Designing a minibinder for a Leptospira Rrf2 family regulator

Our target is an Rrf2 family transcriptional regulator from Leptospira.

Target sequence: MSIPSRYSVAIHILTILEMDGEASSEEIAGSVGTNPAIIRLLLGKLKKAGIINARRGIKGSSLSKPAKEINLLDIYKATEKEENLFLVHEHPNPNCPIGKNIQSALTGILDEAQKAMETKLSKYNLSDVSSEIRQRTESKKSKPIQKHA

Starting binder: EDEEEEEEEEVAEEYVEKVRKGKVDEEVYQDMAQIIHEISYKSALRRFAEVFKEHGYTELYEIVKRRLERLQ

A model of the two together, with the target as the first chain:
């Protein structure tokens, strides 16, 4: 059984909170298809990062700020603390001209790749994800969404 | 004070009790294997390490032990 990506699960959690308002860890776990304990741990990380509000003994968590102010980089940093995407192997052979120099030759390139990823994520926010979901839901030609106010 | 650490300790206690009661089927085992990678605080990891060592969960114990060494 594969372990779900913590980053994508965190985005799923926050999308539920945006679209449904507030939700319990059990409700979220049902939608994600994972253990409620994992959801509780991720909610704790999101609360520590200031992305959600939650109170012990009170039903549900909710977003602490508008979805358009929560960019995908914020979520990445909340869930992936030690987060270089690429690691350079340690201890290459120092008696080889390639082995002696490979780490320094790669570090700049991989740092630029990391920055490019972070720049891309910072251009999208949670509302971009929820808008895409709404569009795909509405692309069904069966009937309009009913609202009861 | 530190609500993340308290939540981790509560999750750990829930699973530690299942181990002590001998209620570890394959689903519970896989849950614990997943959970110990998500724990940030040493206090919760130490609870897992103690119960895994006491009850002979050697592979899970080694995972937790490596994680404890890295958190320092």
């Amino acid at each position: 059984m594969s372990i779900p990506s913590r980053y994508s699960v965190a985005i799923h959690i926050l999308t539920i909170l945006e679209m449904d308002g507030e939700a319990s860890s059990e409700e979220i776990a049902g939608s994600v298809g994972t253990n409620p304990a994992i959801i509780r741990l991720l909610l704790g990380k999101l609360k520590k990062a200031g992305i959600i509000n939650a109170r012990r003994g009170i039903k549900g968590s909710s977003l602490s700020k508008p979805a358009k102010e929560i960019n995908l980089l914020d979520i990445y940093k909340a869930t992936e603390k030690e987060e270089n995407l690429f690691l350079v192997h340690e201890h290459p052979n120092p008696n080889c001209p390639i082995g002696k120099n490979i780490q320094s030759a790669l570090t700049g390139i991989l740092d630029e790749a990391q920055k490019a990823m972070e720049t891309k994520l910072s251009k999208y926010n949670l509302s971009d994800v929820s808008s895409e979901i709404r569009q795909r839901t509405e692309s069904k030609k069966s009937k309009p969404i009913q609202k009861h106010a | 004070e530190d609500e993340e650490e308290e939540e981790e300790e509560e999750v750990a206690e829930e699973y530690v009790e299942k181990v002590r009661k001998g209620k570890v089927d394959e689903e519970v085992y896989q849950d614990m294997a997943q959970i110990i990678h998500e724990i940030s605080y040493k206090s919760a990891l130490r609870r897992f390490a103690e119960v895994f060592k006491e009850h002979g969960y050697t592979e899970l114990y080694e995972i937790v032990k490596r994680r404890l060494e890295r958190l320092q």

None of these binders has been made or tested, so every structure and binding effect here is a prediction.

Design 1. We begin with E10I in the binder's first helix, a swap predicted to be neutral. The glutamate only grazes the target's R56, and the isoleucine does the same. Elsewhere, binder E4 settles against target K45, to no evident advantage. We keep the starting binder as the parent sequence, the best design so far and the one we build on.

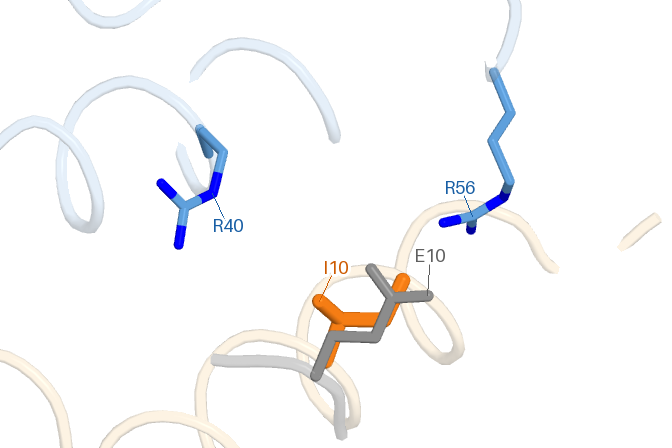
E10I near target R40 and R56, with the old side chain gray, the new one orange and target residues blue. These views use one predicted model apiece and draw its polar contacts as dashes; the text follows the consensus of the predictions, so the two can differ.

Design 2. With E8L, also in the first helix, predicted binding is weaker. Binder E8 lies against the target's L41, so leucine might seem a natural partner, yet the variant finds no reliable binding position. The contacts do not explain this, and we stay with glutamate.

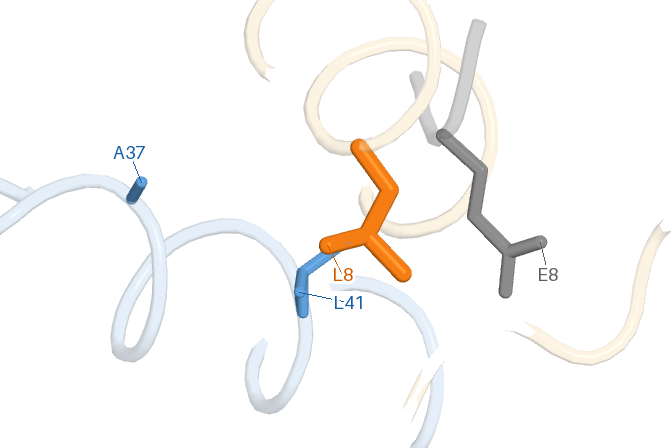
E8L laid onto the parent's pose, with target A37 and L41.

Design 3. Near the start of that helix, E4R is predicted to be harmful. Binder E4 forms salt bridges with the target's K45 and K48, and with arginine there the binder's placement becomes uncertain. The likely reason is that a positive charge now faces lysines that a negative one used to attract. E4 stays.

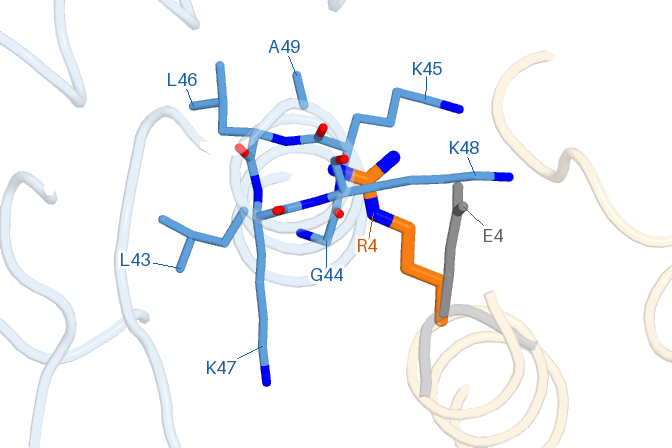
E4R laid onto the parent's pose, with target residues L43 through A49.

Design 4. We move to the binder's second helix for I35M, which is predicted to be deleterious. The isoleucine sits at the edge of contact with the target's N35, A37, I38 and L41. Methionine is also hydrophobic, but longer and more flexible, and it yields no dependable complex. Perhaps the compact, branched shape of isoleucine matters more than its light contacts suggest.

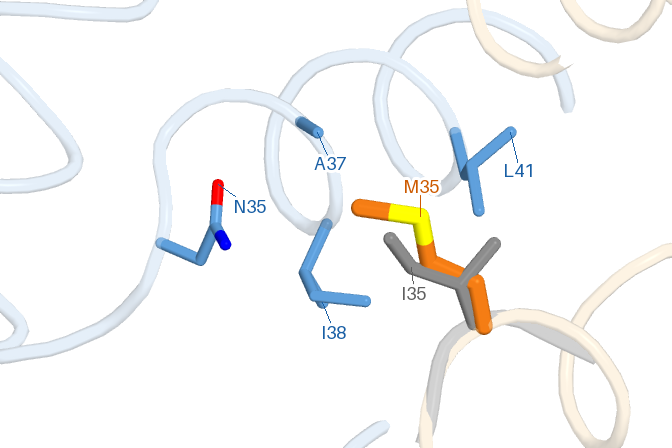
I35M with target N35, A37, I38 and L41.

Design 5. At the same position we try I35W, and predicted binding is much weaker. Where isoleucine brushes a mostly nonpolar patch of the target, tryptophan brings a large, rigid double ring, and the binder no longer docks convincingly. There may simply be too little room, so I35 remains.

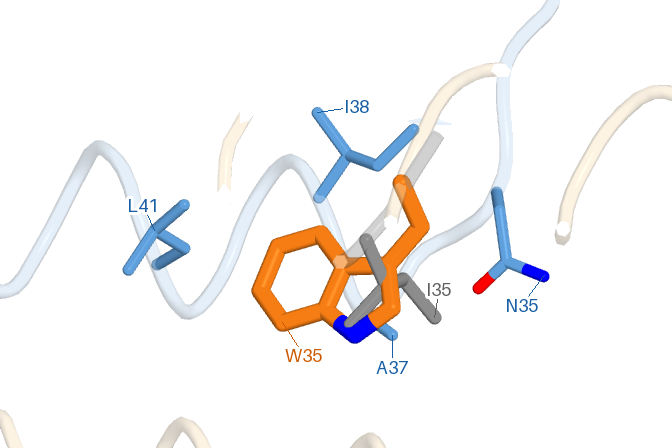
I35W beside target N35, A37, I38 and L41.

Design 6. Back in the first helix, E8F is predicted to be harmless. The phenylalanine keeps the glutamate's contact with target L41 and also reaches K45. Binder E4 now leans on target G44 and K48 but loses its salt bridge to K45, while binder I39 comes away from target L41. These gains and losses may cancel, and the parent sequence is unchanged. Since leucine fares worse here, hydrophobicity alone cannot be what this position needs.

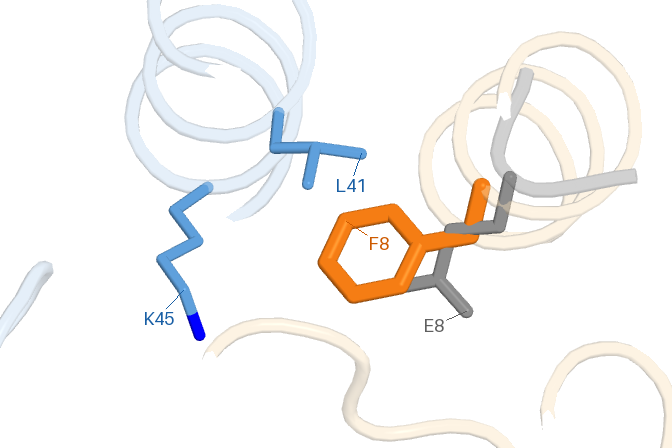
E8F with target L41 and K45.

Design 7. Two swaps come together, Y15W in the first helix and I35G in the second, and the pair is predicted to be harmful. In the parent sequence, Y15 hydrogen bonds to the target's N35 and I35 lies close by. Tryptophan lacks the tyrosine hydroxyl, while glycine removes a side chain and tends to loosen a helix. The variant has no trustworthy binding mode, and we cannot say which swap is responsible. Neither is kept.

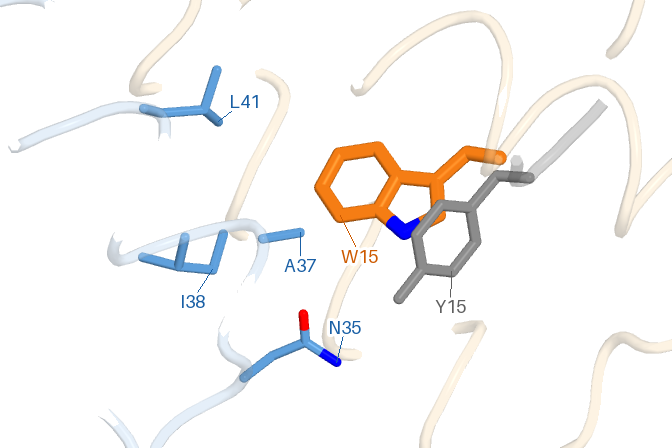
Y15W with target N35, A37, I38 and L41.

Design 8. Predicted binding is weaker with E4Q. Glutamine is about the size of glutamate and can still hydrogen bond, but it cannot form salt bridges with the target's K45 and K48, and the binder's position is again in doubt. Taken with E4R, this suggests that the negative charge itself matters, so we retain it.

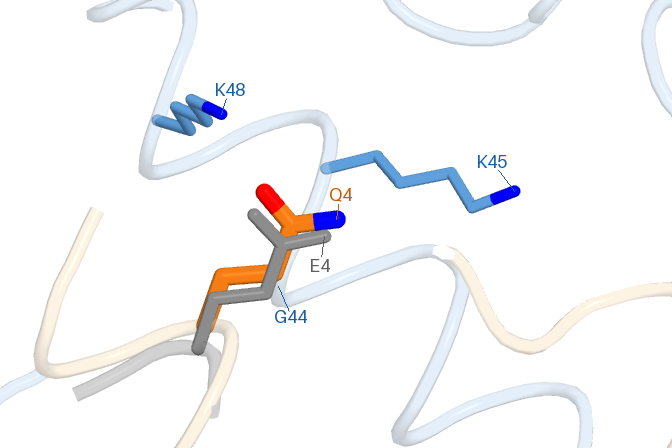
E4Q with target G44, K45 and K48.

Design 9. In the second helix, H37R is predicted to be neutral. The binder's histidine only skims target R6, and the longer arginine makes glancing contact with target I3 and R6. Neither side chain really engages the target, which probably explains why so little changes. The parent sequence stands.

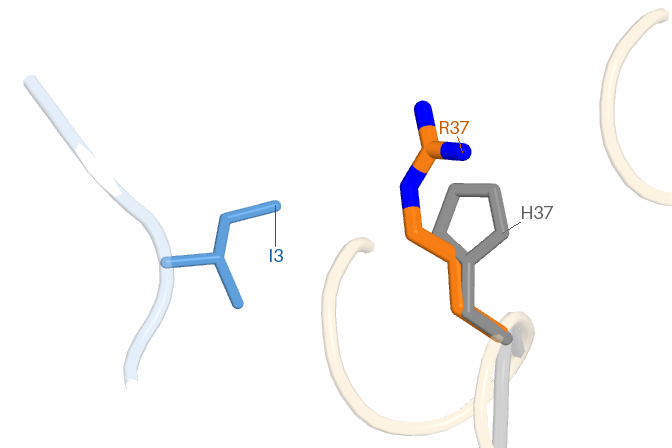
H37R with target I3.

Design 10. The single swap Y15Q is predicted to be strongly deleterious. Binder Y15 hydrogen bonds to N35 in a loop of the target. Glutamine could offer such a bond in principle, but it is shorter and has no ring, and no credible complex emerges. The tyrosine's reach or its aromatic surface may be what is missing, and we leave it in place.

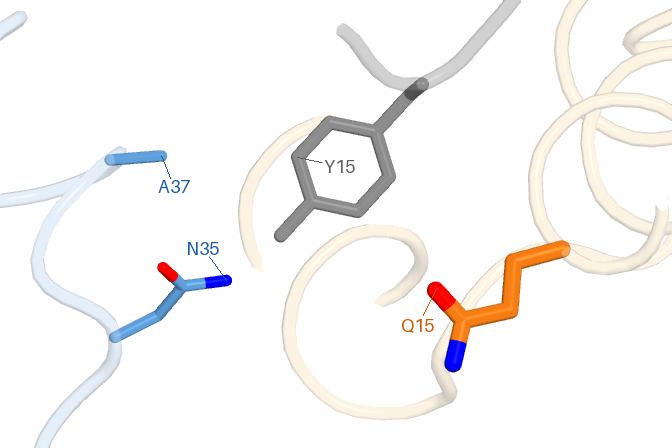
Y15Q laid onto the parent's pose, with target N35 and A37.

Design 11. Returning to binder position 10, we try E10R, which is predicted to be helpful. The glutamate hardly reaches the target's R56, whereas the arginine rests against it. That brings two positive charges close together, which would ordinarily be unfavorable. Arginines can stack their flat guanidinium groups, however, and the added contact may outweigh the repulsion. This reading also fits E10I, which loses the acid without gaining that contact and is neutral. We carry E10R forward in the new parent sequence.

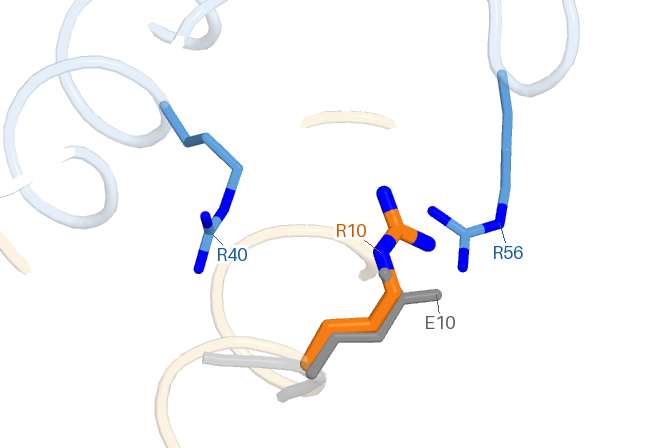
E10R with target R40 and R56.

Design 12. When we combine E4W and E14Q, both in the first helix, predicted binding is far weaker. In the parent sequence, E4 touches target G44 and pairs with K45 and K48, while E14 pairs with target R40. Both acids are now gone, and the binder cannot be placed with any assurance. Lost charge pairing is a plausible cause, in line with the earlier swaps at position 4, though we cannot divide the blame. We discard both.

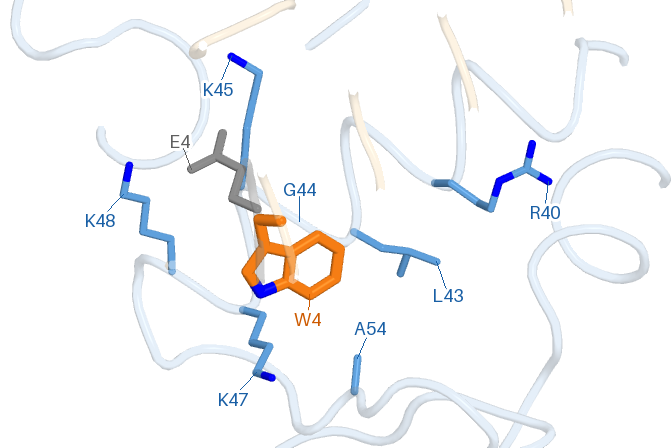
E4W with target R40, L43, G44, K45, K47, K48 and A54.

Design 13. E38L, in the second helix, is predicted to be harmless. Binder E38 lies against target R6, forms a salt bridge with it, and has a backbone hydrogen bond with K45. Leucine gives up those polar links and instead nestles against the target's R6, L41, L42 and K45, while binder E8 loses touch with L41. It looks like an even trade of polar bonds for nonpolar contact, and we do not adopt it.

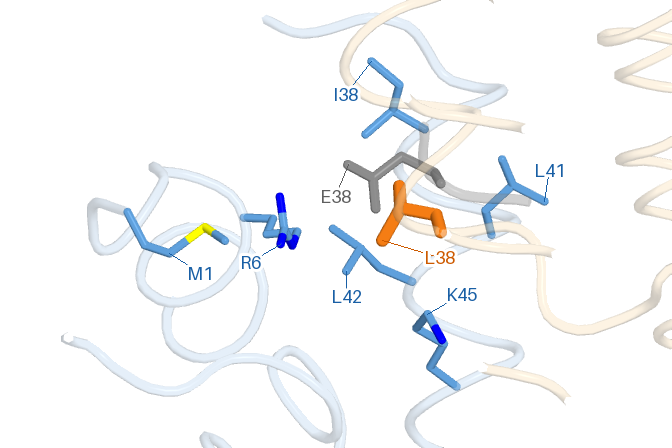
E38L with target M1, R6, I38, L41, L42 and K45.

Design 14. The swap I35K is predicted to be very harmful. In the current parent sequence, binder I35 rests on the target's I38, and with lysine the complex becomes unreliable. A charge is probably poorly accommodated against this nonpolar surface, particularly a positive one on a face rich in arginine and lysine. No replacement we have tried matches isoleucine, so it stays.

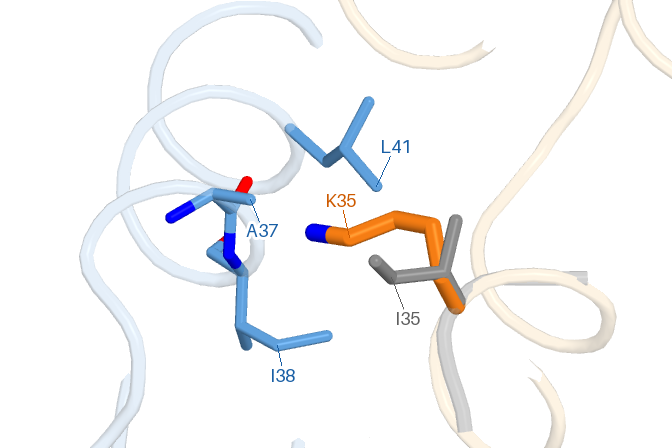
I35K laid onto the parent's pose, with target A37, I38 and L41.

Design 15. Next come Q34K and E38D, both in the second helix, and together they are predicted to be deleterious. The binder's K34 lies against target I38, just as the glutamine does. Its D38 keeps the salt bridge to target R6 and the backbone hydrogen bond with K45, but the shorter side chain no longer fits closely against R6. Either that lost contact or the added positive charge could account for the result. We keep neither swap.

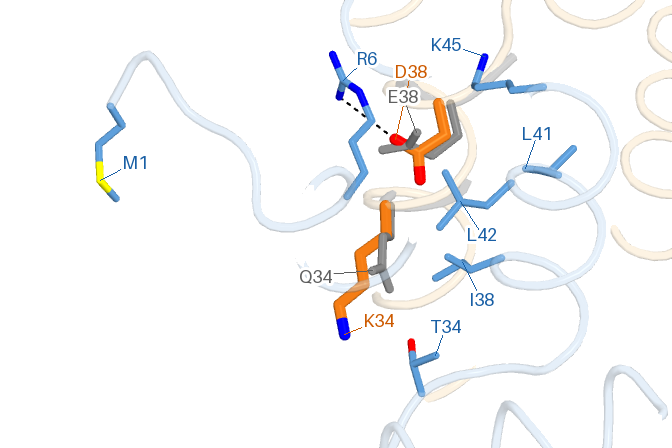
Q34K and E38D with target M1, R6, T34, I38, L41, L42 and K45.

Design 16. In the first helix, V11I is predicted to be neutral. The valine sits against the target's A37 and L41, and isoleucine, one carbon larger, also reaches R40. Binder E7 meanwhile loses its close fit against that same arginine, so the contact seems merely to pass from one residue to another. We stay with valine.

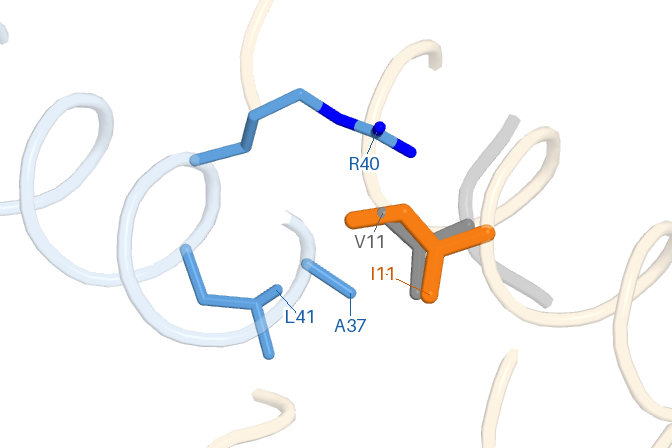
V11I with target A37, R40 and L41.

Design 17. With E8R, predicted binding is much weaker. The binder's glutamate lies against target L41, and the arginine variant has no well-defined docking position. Target K45 is near enough for phenylalanine to reach it from here, so repulsion by that lysine is a reasonable guess. It cannot be the whole story for this position, because uncharged leucine is also predicted to be harmful. E8 remains.

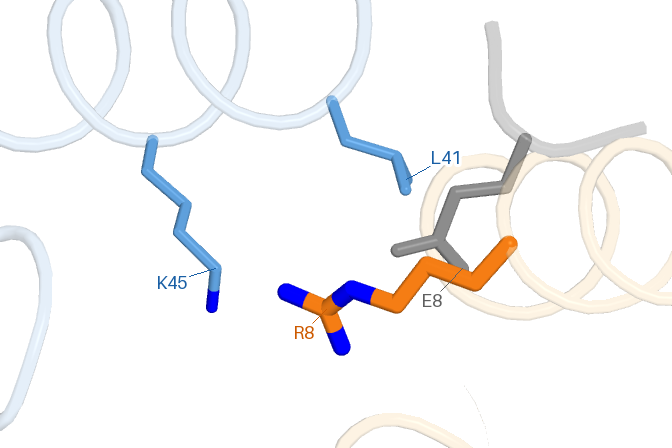
E8R with target L41 and K45.

Design 18. We pair Y15F in the first helix with H37D in the second, and the combination is predicted to be beneficial. Binder F15 gives up the hydrogen bond to target N35 and lays its ring against A37. Where the histidine is only marginally in contact with target R6, D37 forms a salt bridge with it and adds a backbone hydrogen bond with K81. Binder R67 also comes near target K81, a meeting of like charges.

The new salt bridge is an appealing explanation, but neither swap is tested alone, so the credit belongs to the pair. We can say that the tyrosine hydroxyl is dispensable in this setting, which suggests that Y15Q suffers from losing the ring. Both swaps join E10R in the parent sequence.

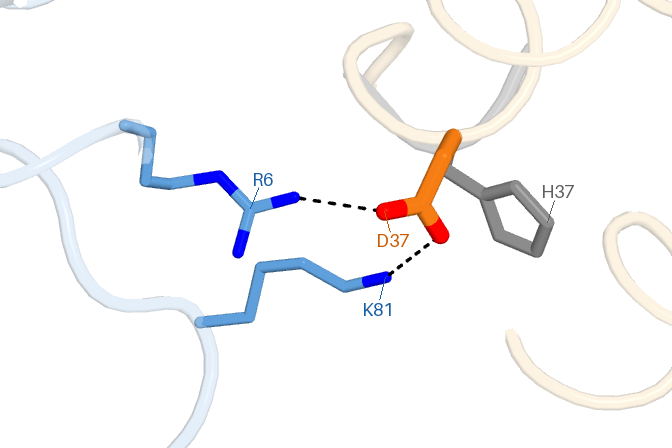
H37D with target R6 and K81.

Design 19. We try E38L on this updated parent sequence, and predicted binding is stronger. The glutamate touches target R6 and L41 and forms a salt bridge with R6. Leucine loses that bridge but fits against the target's R6, L41, L42 and K45, and this time the backbone hydrogen bond with K45 survives. Why would a swap that is neutral in design 13 help here? Binder D37 now supplies an acid for R6, which may free position 38 to make nonpolar contacts at little cost. We keep the swap.

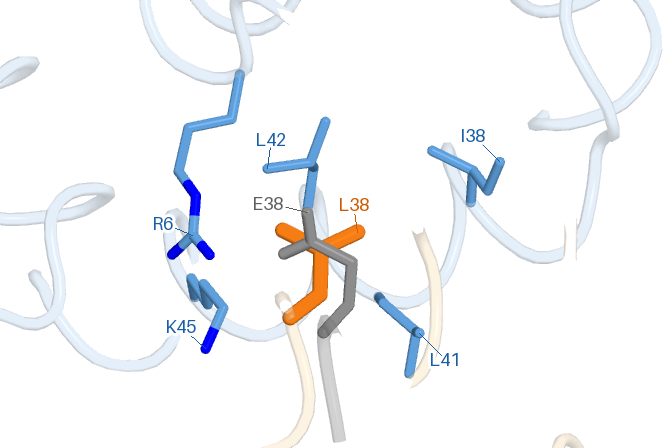
E38L with target R6, I38, L41, L42 and K45.

The best design overall carries E10R, Y15F, H37D and E38L. Its predicted binding is much stronger than that of the starting binder, and its interface is modelled with confidence.

Final binder: EDEEEEEEERVAEEFVEKVRKGKVDEEVYQDMAQIIDLISYKSALRRFAEVFKEHGYTELYEIVKRRLERLQ

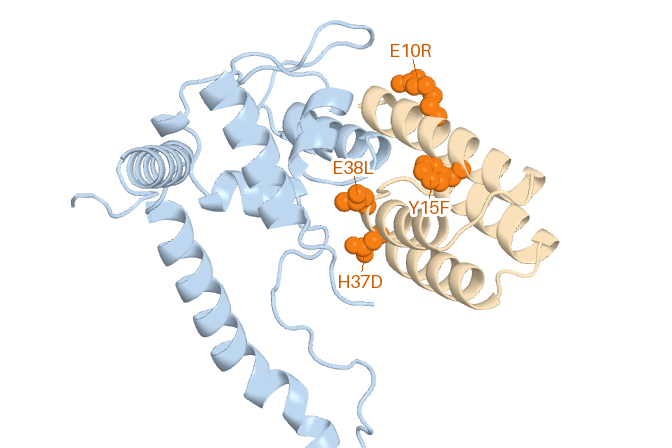
The whole final complex, with the target pale blue, the binder pale orange and the side chains that differ from the start as orange spheres.

So what does this target want? The predictions favor a binder that covers a nonpolar patch, formed by the target's A37, I38, L41 and L42, and meets the surrounding positive charges with acids. On the binder, the patch calls for a small branched residue at 11, valine or isoleucine, an aromatic ring at 15, with phenylalanine in the best design, and isoleucine at 35. Leucine at 38 is favored in the design that already has F15 and D37. Position 8 accepts glutamate or phenylalanine against target L41.

Among the binder's acids, E4 has the clearest support, pairing with target K45 and K48. In the final model, D37 pairs with target R6 and K81, E7 and E14 with R40, and E3 with K47, while D31 hydrogen bonds to N35, although the separate contributions of these acids are untested. The exception to charge matching is binder position 10, where the predictions favor arginine lying against target R56.

They argue against removing or reversing the binder's charge at 4, putting leucine or arginine at 8, trading the ring at 15 for glutamine, and placing a longer, bulkier or charged side chain at 35.